Mutating a minibinder against an oyster C1q domain-containing protein

The target is a C1q domain-containing protein from Ostreidae.

Target sequence: MQEKATIFAVLTILITVLHQGLSTPAIGFSASLSRDTHLGDNHAIKYDKVLTNYGYGYNKWSGHFKAPRKGLYMFSCTVMAYSGDNISVAMVKNHHVMMYVYSDYSAYDTGAASVVLAMKRGDRVWIRRNGHGRYLHGVYNIFSGFLISENI

Starting binder sequence: MKLKRQLVGKFTIDDDDETLYLIAFEVDGKYYAGAIFDKSDLDIDAILSNDDNLIEFESKEDWEKFLDLNKDEFKKFNKKYKKK

Folding the sequences together gives this model.
Amino acid sequence: MQEKATIFAVLTILITVLHQGLSTPAIGFSASLSRDTHLGDNHAIKYDKVLTNYGYGYNKWSGHFKAPRKGLYMFSCTVMAYSGDNISVAMVKNHHVMMYVYSDYSAYDTGAASVVLAMKRGDRVWIRRNGHGRYLHGVYNIFSGFLISENI
Amino acid sequence: MKLKRQLVGKFTIDDDDETLYLIAFEVDGKYYAGAIFDKSDLDIDAILSNDDNLIEFESKEDWEKFLDLNKDEFKKFNKKYKKK
């Protein structure tokens, strides 16, 4: 009698703990530019067309994603300069460049990259112009990210 | 319109080149965030009328999570607007 009740309580606790890990609310965003946009010297790209923003970590006014929870995240970026221009941008975590993304002078040339990053709650990821100002070719520019797992 | 809570957060963007004021507020049981670039432009009615510059949260819980995520910015410039 006492042994069965103890085993049941332990199993209930174990199932509850496992379900807490499996029940984590989604965190993820995708945002693009609604129109051709001038991007100033070393400024953030402020993707204004928000397609998805579960967890509300992406701020369209700053262009920054701020991690709502610690964890392992995937980020991706596609960049296209206005026709006849090239562009280099940096994917930045807080104040540190993680990688560069580049598109060349050819019309509709597109640079793209993906990165997996460990994030603390409140860490920021954003896309920065690497150099002097450039026009971006509108809807062809996308920034996305999502939480893979909190368990890190 | 019944404005119950308003919080203002100052954000420095583009490495101090531009200041953004994020406005989080509750009106008529709904929860919002908006933005202005000059704090003299703070006008809840104007912010509500511009859907392109306004986020409506699906729940109070989501809005409170958003406040907590940005709490350092909101601590600096918390203001309450109460109508008597």
């Amino acid at each position: 009698m006492q042994e069965k009740a103890t085993i049941f309580a332990v199993l209930t606790i174990l199932i509850t703990v496992l379900h807490q890990g499996l029940s984590t609310p989604a965190i993820g965003f995708s945002a693009s530019l609604s129109r051709d946009t001038h991007l100033g010297d070393n400024h953030a790209i402020k993707y204004d067309k928000v397609l998805t923003n579960y967890g509300y970590g992406y701020n369209k006014w700053s262009g920054h994603f701020k991690a709502p929870r610690k964890g392992l995240y995937m980020f991706s970026c596609t960049v296209m300069a206005y026709s006849g221009d090239n562009i280099s941008v940096a994917m930045v975590k807080n104040h540190h460049v993680m990688m560069y993304v580049y598109s060349d002078y050819s019309a509709y040339d597109t640079g793209a990259a993906s990165v997996v990053l460990a994030m603390k709650r409140g860490d920021r990821v954003w896309i920065r112009r690497n150099g002097h100002g450039r026009y971006l070719h509108g809807v062809y520019n996308i920034f996305s990210g999502f939480l893979i797992s909190e368990n890190i | 319109m019944k404005l119950k809570r308003q919080l203002v957060g100052k954000f420095t963007i583009d490495d101090d080149d531009e200041t953004l004021y994020l406005i989080a507020f509750e009106v008529d049981g709904k929860y919002y965030a908006g933005a202005i670039f000059d704090k003299s432009d703070l006008d809840i009615d104007a912010i509500l009328s511009n859907d392109d510059n306004l986020i409506e949260f699906e729940s109070k819980e989501d809005w409170e999570k958003f406040l907590d995520l940005n709490k350092d910015e909101f601590k600096k410039f918390n203001k309450k607007y109460k109508k008597k």

All structures and changes in binding described here are computed predictions, not laboratory measurements.

Round 1 applies D14E/D68E to the starting design, the first incumbent, and predicted affinity decreases. The binder's loop residue Asp14 lies against the target's His43, hydrogen bonds to the Ala44 backbone and forms a salt bridge with Lys46. Glu14 trades all of this for contact with the target's His95. In the binder's second helix, Asp68 pairs with the target's Arg121, which Glu68 only grazes. Both mutations keep the charge, so the added length is the likely problem.

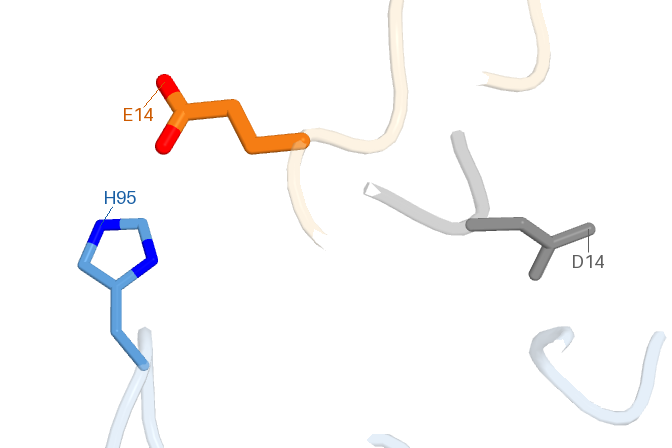
D14E near the target's His95, with the old binder overlaid on the new pose, the old side chain gray, the new one orange and target residues blue. These views use one predicted model apiece and draw its polar contacts as dashes; the text counts only contacts that most of the models share.

Round 2 tries N70E/E73D in the second helix, and the variant ranks worse. Glu70 turns a marginal contact with the target's Lys66 into a salt bridge, and Asp73 keeps the bridges that Glu73 makes to Lys66 and Arg124. Elsewhere, the binder's Asn53 loses its hydrogen bond to the target's Trp61. The local contacts look favorable and do not explain the decline.

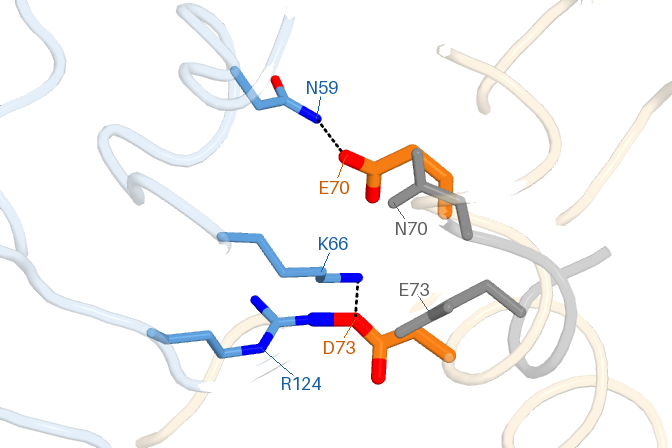
N70E/E73D with the target's Asn59, Lys66 and Arg124.

In round 3, E18M/E73R is predicted to be severely damaging. The variant cannot be placed reliably on the target, so its contacts are unknown. The binder's loop residue Glu18 has little contact with the target's Lys46, whereas Glu73 bridges to both Lys66 and Arg124. Putting arginine beside those positive side chains plausibly replaces attraction with repulsion, though Met18 may contribute.

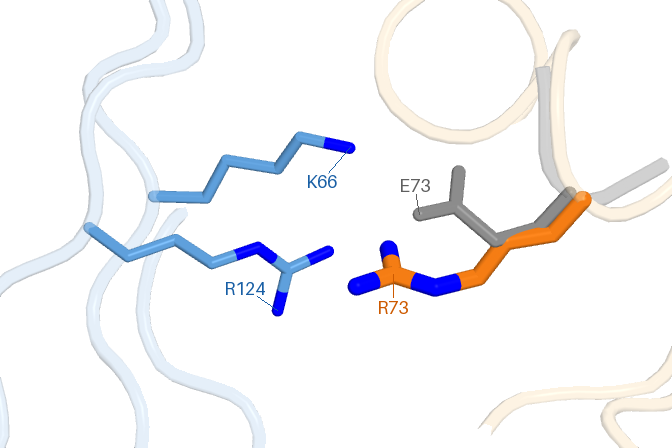
E73R beside the target's Lys66 and Arg124, with the variant overlaid on the earlier design's pose.

Round 4 introduces L54E/F57W in the binder's fourth strand, giving what is expected to be a weaker binder. Leu54 only brushes the target's Lys60 and Trp61, while Phe57 rests against Tyr56. The variant's pose is uncertain. Either the new charge or the larger ring could unsettle this strand.

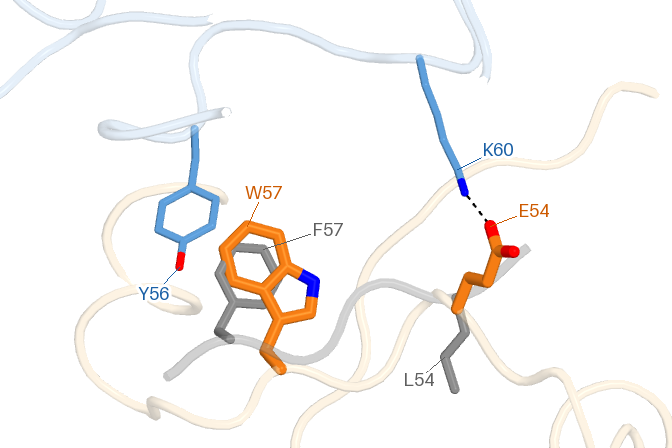
L54E/F57W with the target's Tyr56 and Lys60.

Round 5 tests D14S, which is predicted to be tolerated but brings no gain, so the incumbent stays. Ser14 keeps the hydrogen bond to the target's Ala44 backbone and gives up His43 and Lys46. The binder's Phe11 and Ile13 gain contacts around the target's Ser62 and His64, while its Asn53 loses the bond to Trp61. A negative charge at position 14 appears dispensable here, perhaps because neighboring residues compensate.

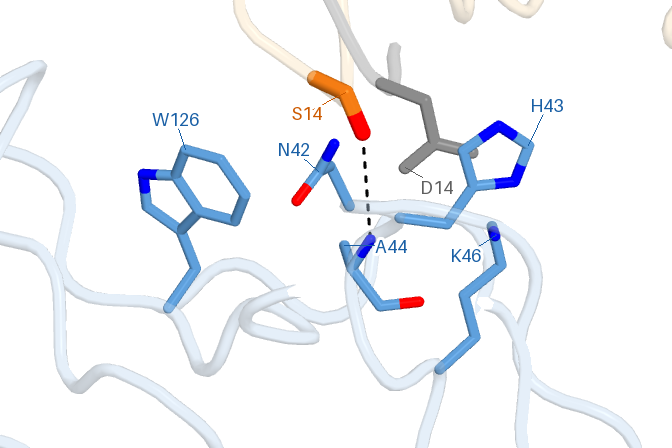
D14S with the target's Asn42, His43, Ala44, Lys46 and Trp126.

With A35F/E58T in round 6, predicted affinity decreases sharply, and no dependable pose emerges. Ala35, in the binder's third strand, sits against the target's Trp61, and the binder's loop residue Glu58 makes only slight contact with Tyr56. Phenylalanine may fill the space that the tryptophan needs, although its effect cannot be separated from that of Thr58.

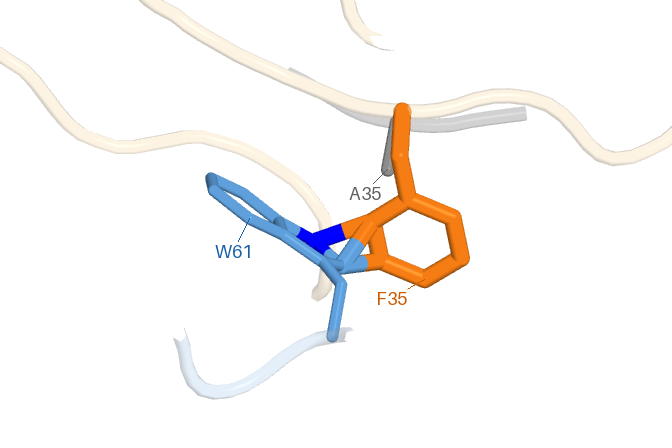
A35F beside the target's Trp61.

Round 7 makes Q6A in the binder's first strand. The design ranks better and becomes the incumbent. Neither Gln6 nor Ala6 has a persistent contact with the target, but the binder's Asn70 gains a hydrogen bond to the target's Lys66. The benefit is presumably indirect, perhaps a small adjustment in how the binder folds or sits.

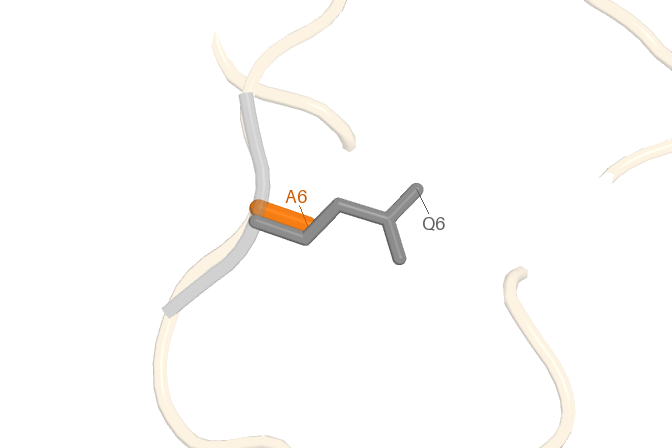
Q6A, with no target residue near enough to be drawn.

Round 8 adds D14E alone to the new incumbent, and the mutation is predicted to be damaging. As in round 1, Glu14 leaves the target's His43, Ala44 and Lys46 for His95. The binder's Asp16 picks up His43, but its Asn53 and Asn70 lose their hydrogen bonds to Trp61 and Lys66. Since serine is tolerated and glutamate is not, length seems to matter more than charge at position 14.

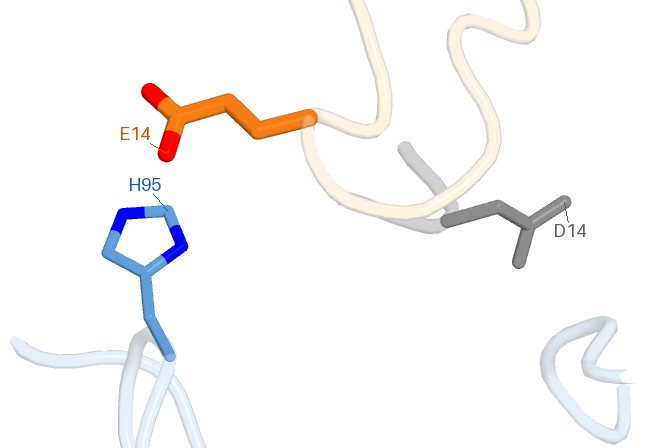
D14E near the target's His95, with the old binder overlaid on the new pose.

In round 9, E56V/D68I is expected to give a weaker binder. Position 56, in the binder's fourth strand, has no lasting target contact with either side chain. Ile68 cannot form the salt bridge of Asp68 and hardly reaches the target's Arg121. The binder's Asn70 also loses its bond to Lys66, although Asp16 gains a bridge to Lys46. Leaving Arg121 without a polar partner is a plausible cost, but Val56 is not ruled out.

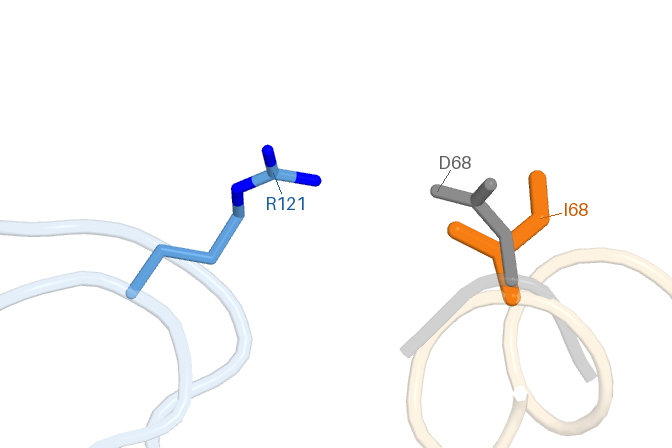
D68I beside the target's Arg121.

Round 10 combines I13R/D68S, and predicted affinity is essentially unchanged, so neither is kept. The binder's loop residue Ile13 lies against the target's Lys46 and Ser62. Arg13 brings a positive charge close to Lys46 but also hydrogen bonds to the Trp61 backbone, and the binder's Asp15 gains contacts with Ala44 and Lys46. Ser68 replaces the salt bridge to Arg121 with a hydrogen bond. Gains and losses may cancel, and a short polar residue may suffice at position 68.

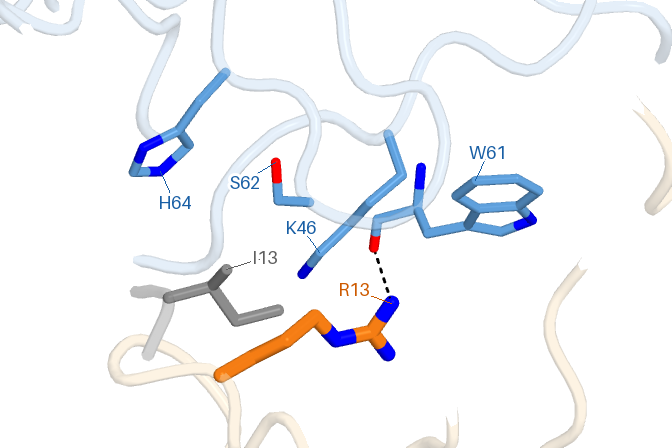
I13R with the target's Lys46, Trp61, Ser62 and His64.

Round 11 tries D52S in a binder loop. It ranks about level with the incumbent and is not carried forward. Both Asp52 and Ser52 hydrogen bond to the target's Lys60 through their own backbone, which probably explains why the side chain matters little.

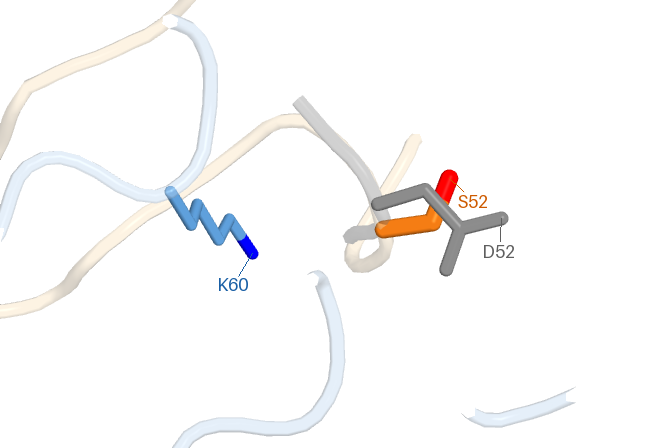
D52S beside the target's Lys60.

Round 12 places I55F in the fourth strand, and predicted affinity decreases. Ile55 rests on the target's Trp61. Phe55 touches both Trp61 and Tyr56, and the binder's Asp62 gains a hydrogen bond to Tyr56. However, the bonds from the binder's Asp52 to Lys60 and from its Asn53 to Trp61 disappear. The rigid ring may displace that neighboring loop, costing more than the extra packing returns.

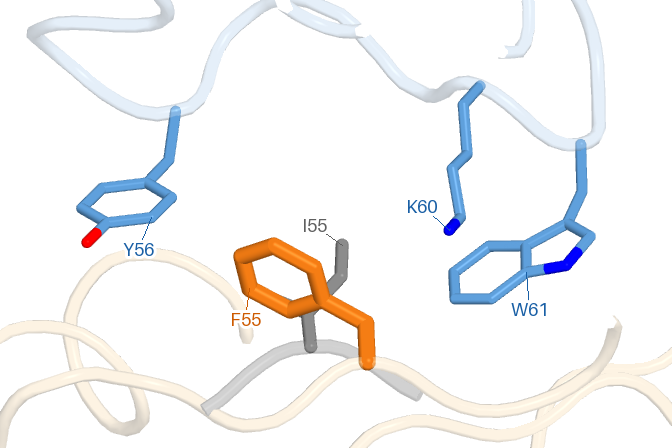
I55F with the target's Tyr56, Lys60 and Trp61.

In round 13, N53Y ranks worse. The binder's loop residue Asn53 hydrogen bonds to the target's Trp61, whereas Tyr53 scarcely meets it, and a new backbone bond from the binder's Asp68 to Arg121 does not compensate. Round 5 loses the same Trp61 bond without penalty, so poor accommodation of the larger side chain may be part of the cost.

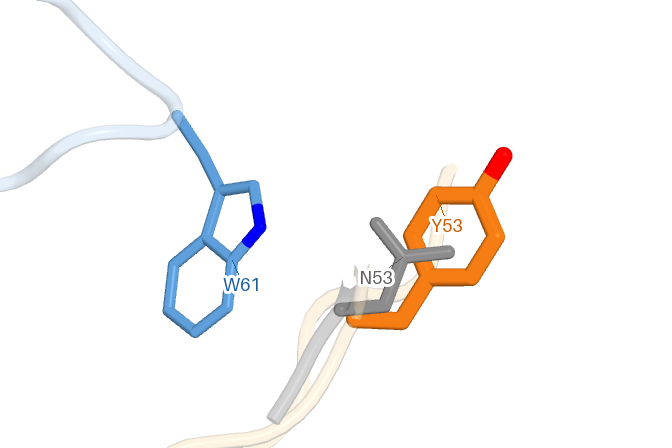
The binder's N53Y beside the target's Trp61.

Round 14 tests A33R/D62L, which is expected to make a much weaker binder and yields no trustworthy pose. Ala33, in the binder's third strand, lies just at the edge of the target's Trp61, and Asp62 in the second helix contacts Tyr56. A long, charged arginine could crowd this aromatic patch, but Leu62 may share the blame.

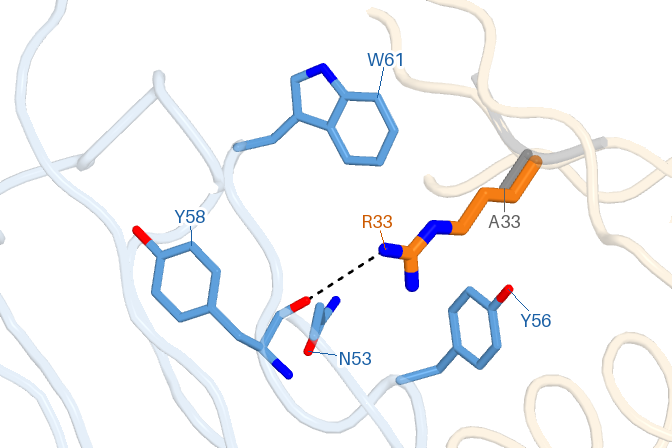
A33R with the target's Asn53, Tyr56, Tyr58 and Trp61.

Round 15 introduces T19I/D72E. Predicted affinity increases, and both mutations join Q6A in the incumbent. Neither position, in the binder's second strand and second helix respectively, holds a consistent target contact before or after, so contacts do not explain the gain. Isoleucine suits strands and glutamate suits helices better than aspartate does, so the pair may steady the binder's fold.

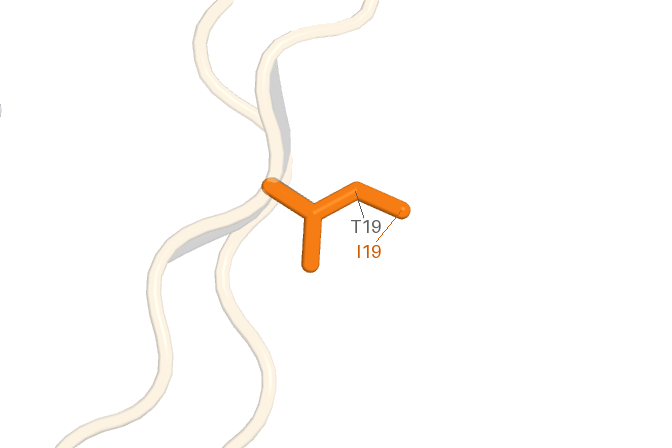
T19I, with no target residue within drawing range.

With E18I/N53L in round 16, the design ranks far worse and its placement is unreliable. In the incumbent, the binder's Glu18 now forms a salt bridge with the target's Lys46, and its Asn53 hydrogen bonds to Trp61. Hydrophobic side chains can make neither interaction, and removing both from these loops probably accounts for the drop.

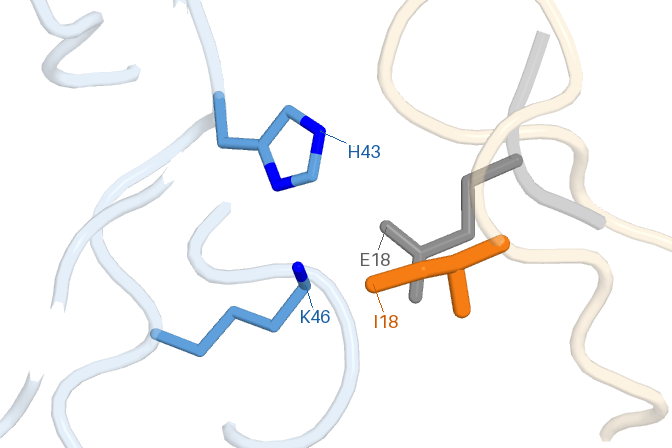
E18I near the target's His43 and Lys46, with the variant overlaid on the earlier design's pose.

Round 17 tries A35T/E58K, and predicted affinity decreases steeply. Thr35 still touches the target's Trp61, as Ala35 does. Glu58 skims the target's Tyr56, and Lys58 similarly skims Tyr54 and Tyr56. The binder's Asn53 loses its bond to Trp61, and its Leu69 loses contact with Arg121. Even a modestly larger residue at 35 may shift the fit, but this round and round 6 both also remove Glu58, so the cause remains open.

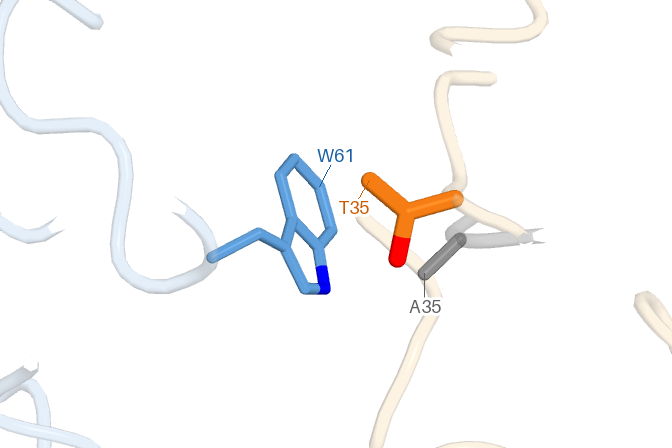
A35T beside the target's Trp61.

In round 18, I55Q/F66W is predicted to be advantageous and is taken into the incumbent. Gln55 preserves the contact of Ile55 with the target's Trp61. In the binder's second helix, Trp66 settles against the target's Tyr56, which Phe66 hardly reaches. The binder's Ala33 also closes onto Trp61, and its Leu54 gains a backbone hydrogen bond to Lys60. The larger ring may fill a gap, while flexible glutamine may fit where Phe55 does not. Neither is tested alone, so the credit belongs to the pair.

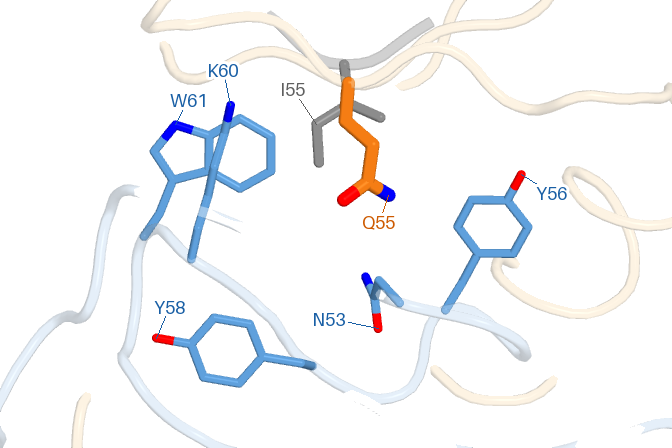
I55Q with the target's Asn53, Tyr56, Tyr58, Lys60 and Trp61.

Round 19 applies D14E/D16E, and the variant is expected to be a weaker binder. The incumbent's Asp14 now lies against the target's His64 and Trp126 and bridges to Arg124. Glu14 keeps Trp126 but again turns to His95. Glu16 retains the His43 contact of Asp16 and adds bonds to the Ala44 backbone and Lys46. Meanwhile the binder's Asp15 loses Trp126 and Arg128, and its Glu18 loses Lys46. The longer side chains appear to rearrange this acidic loop, breaking more salt bridges than they create.

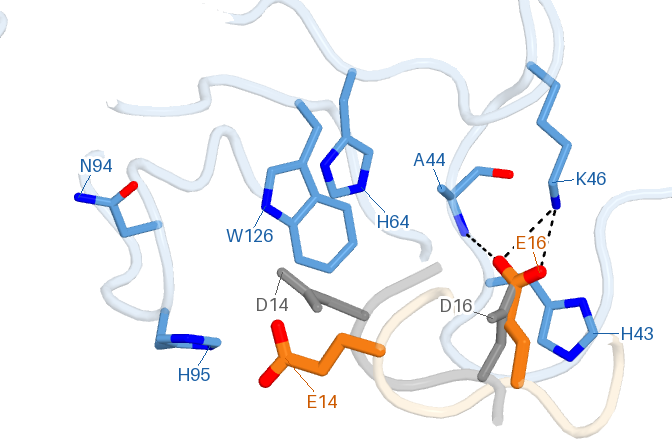
D14E/D16E with the target's His43, Ala44, Lys46, His64, Asn94, His95 and Trp126.

The best design overall comes from round 18 and carries Q6A/T19I/I55Q/F66W/D72E. It ranks far better than the start, and its interface is predicted with confidence.

Final binder sequence: MKLKRALVGKFTIDDDDEILYLIAFEVDGKYYAGAIFDKSDLDIDAILSNDDNLQEFESKEDWEKWLDLNKEEFKKFNKKYKKK

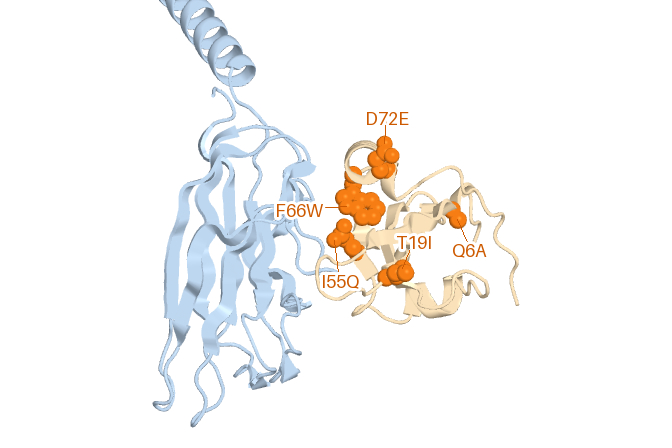
The final complex, with the target pale blue, the binder pale orange and the side chains that differ from the start as orange spheres.

The predictions favor a binder that fits closely around the target's Trp61 and Tyr56. Trp61 is held by the binder's Leu20, Leu22, Ala33, Ala35 and Gln55, with a hydrogen bond from Asn53. Tyr56 is met by the binder's Phe57, Asp62 and Trp66, and by the backbone of Glu58. Large aromatics at binder positions 53 and 55 are disfavored. Keeping alanine at 33 and 35 looks safest, though those positions are only changed alongside others. The target's Lys60 is bound through the backbone of binder residues 52 and 54, and position 52 accepts serine as well as aspartate.

Around this aromatic center, the predictions favor acidic partners for the target's positive residues: Asp14 for Arg124, Asp15 for Arg128, Glu18 for Lys46, Asp68 for Arg121 and Glu73 for Lys66, supported by the binder's Leu69 and Asn70. Short polar side chains suit binder positions 14 and 68. The changes to avoid are glutamate at 14 and, on the evidence of paired mutations, a positive charge at 73 or hydrophobic residues at 18 and 68. Positions without target contact also deserve attention, since both Q6A and T19I/D72E increase predicted affinity.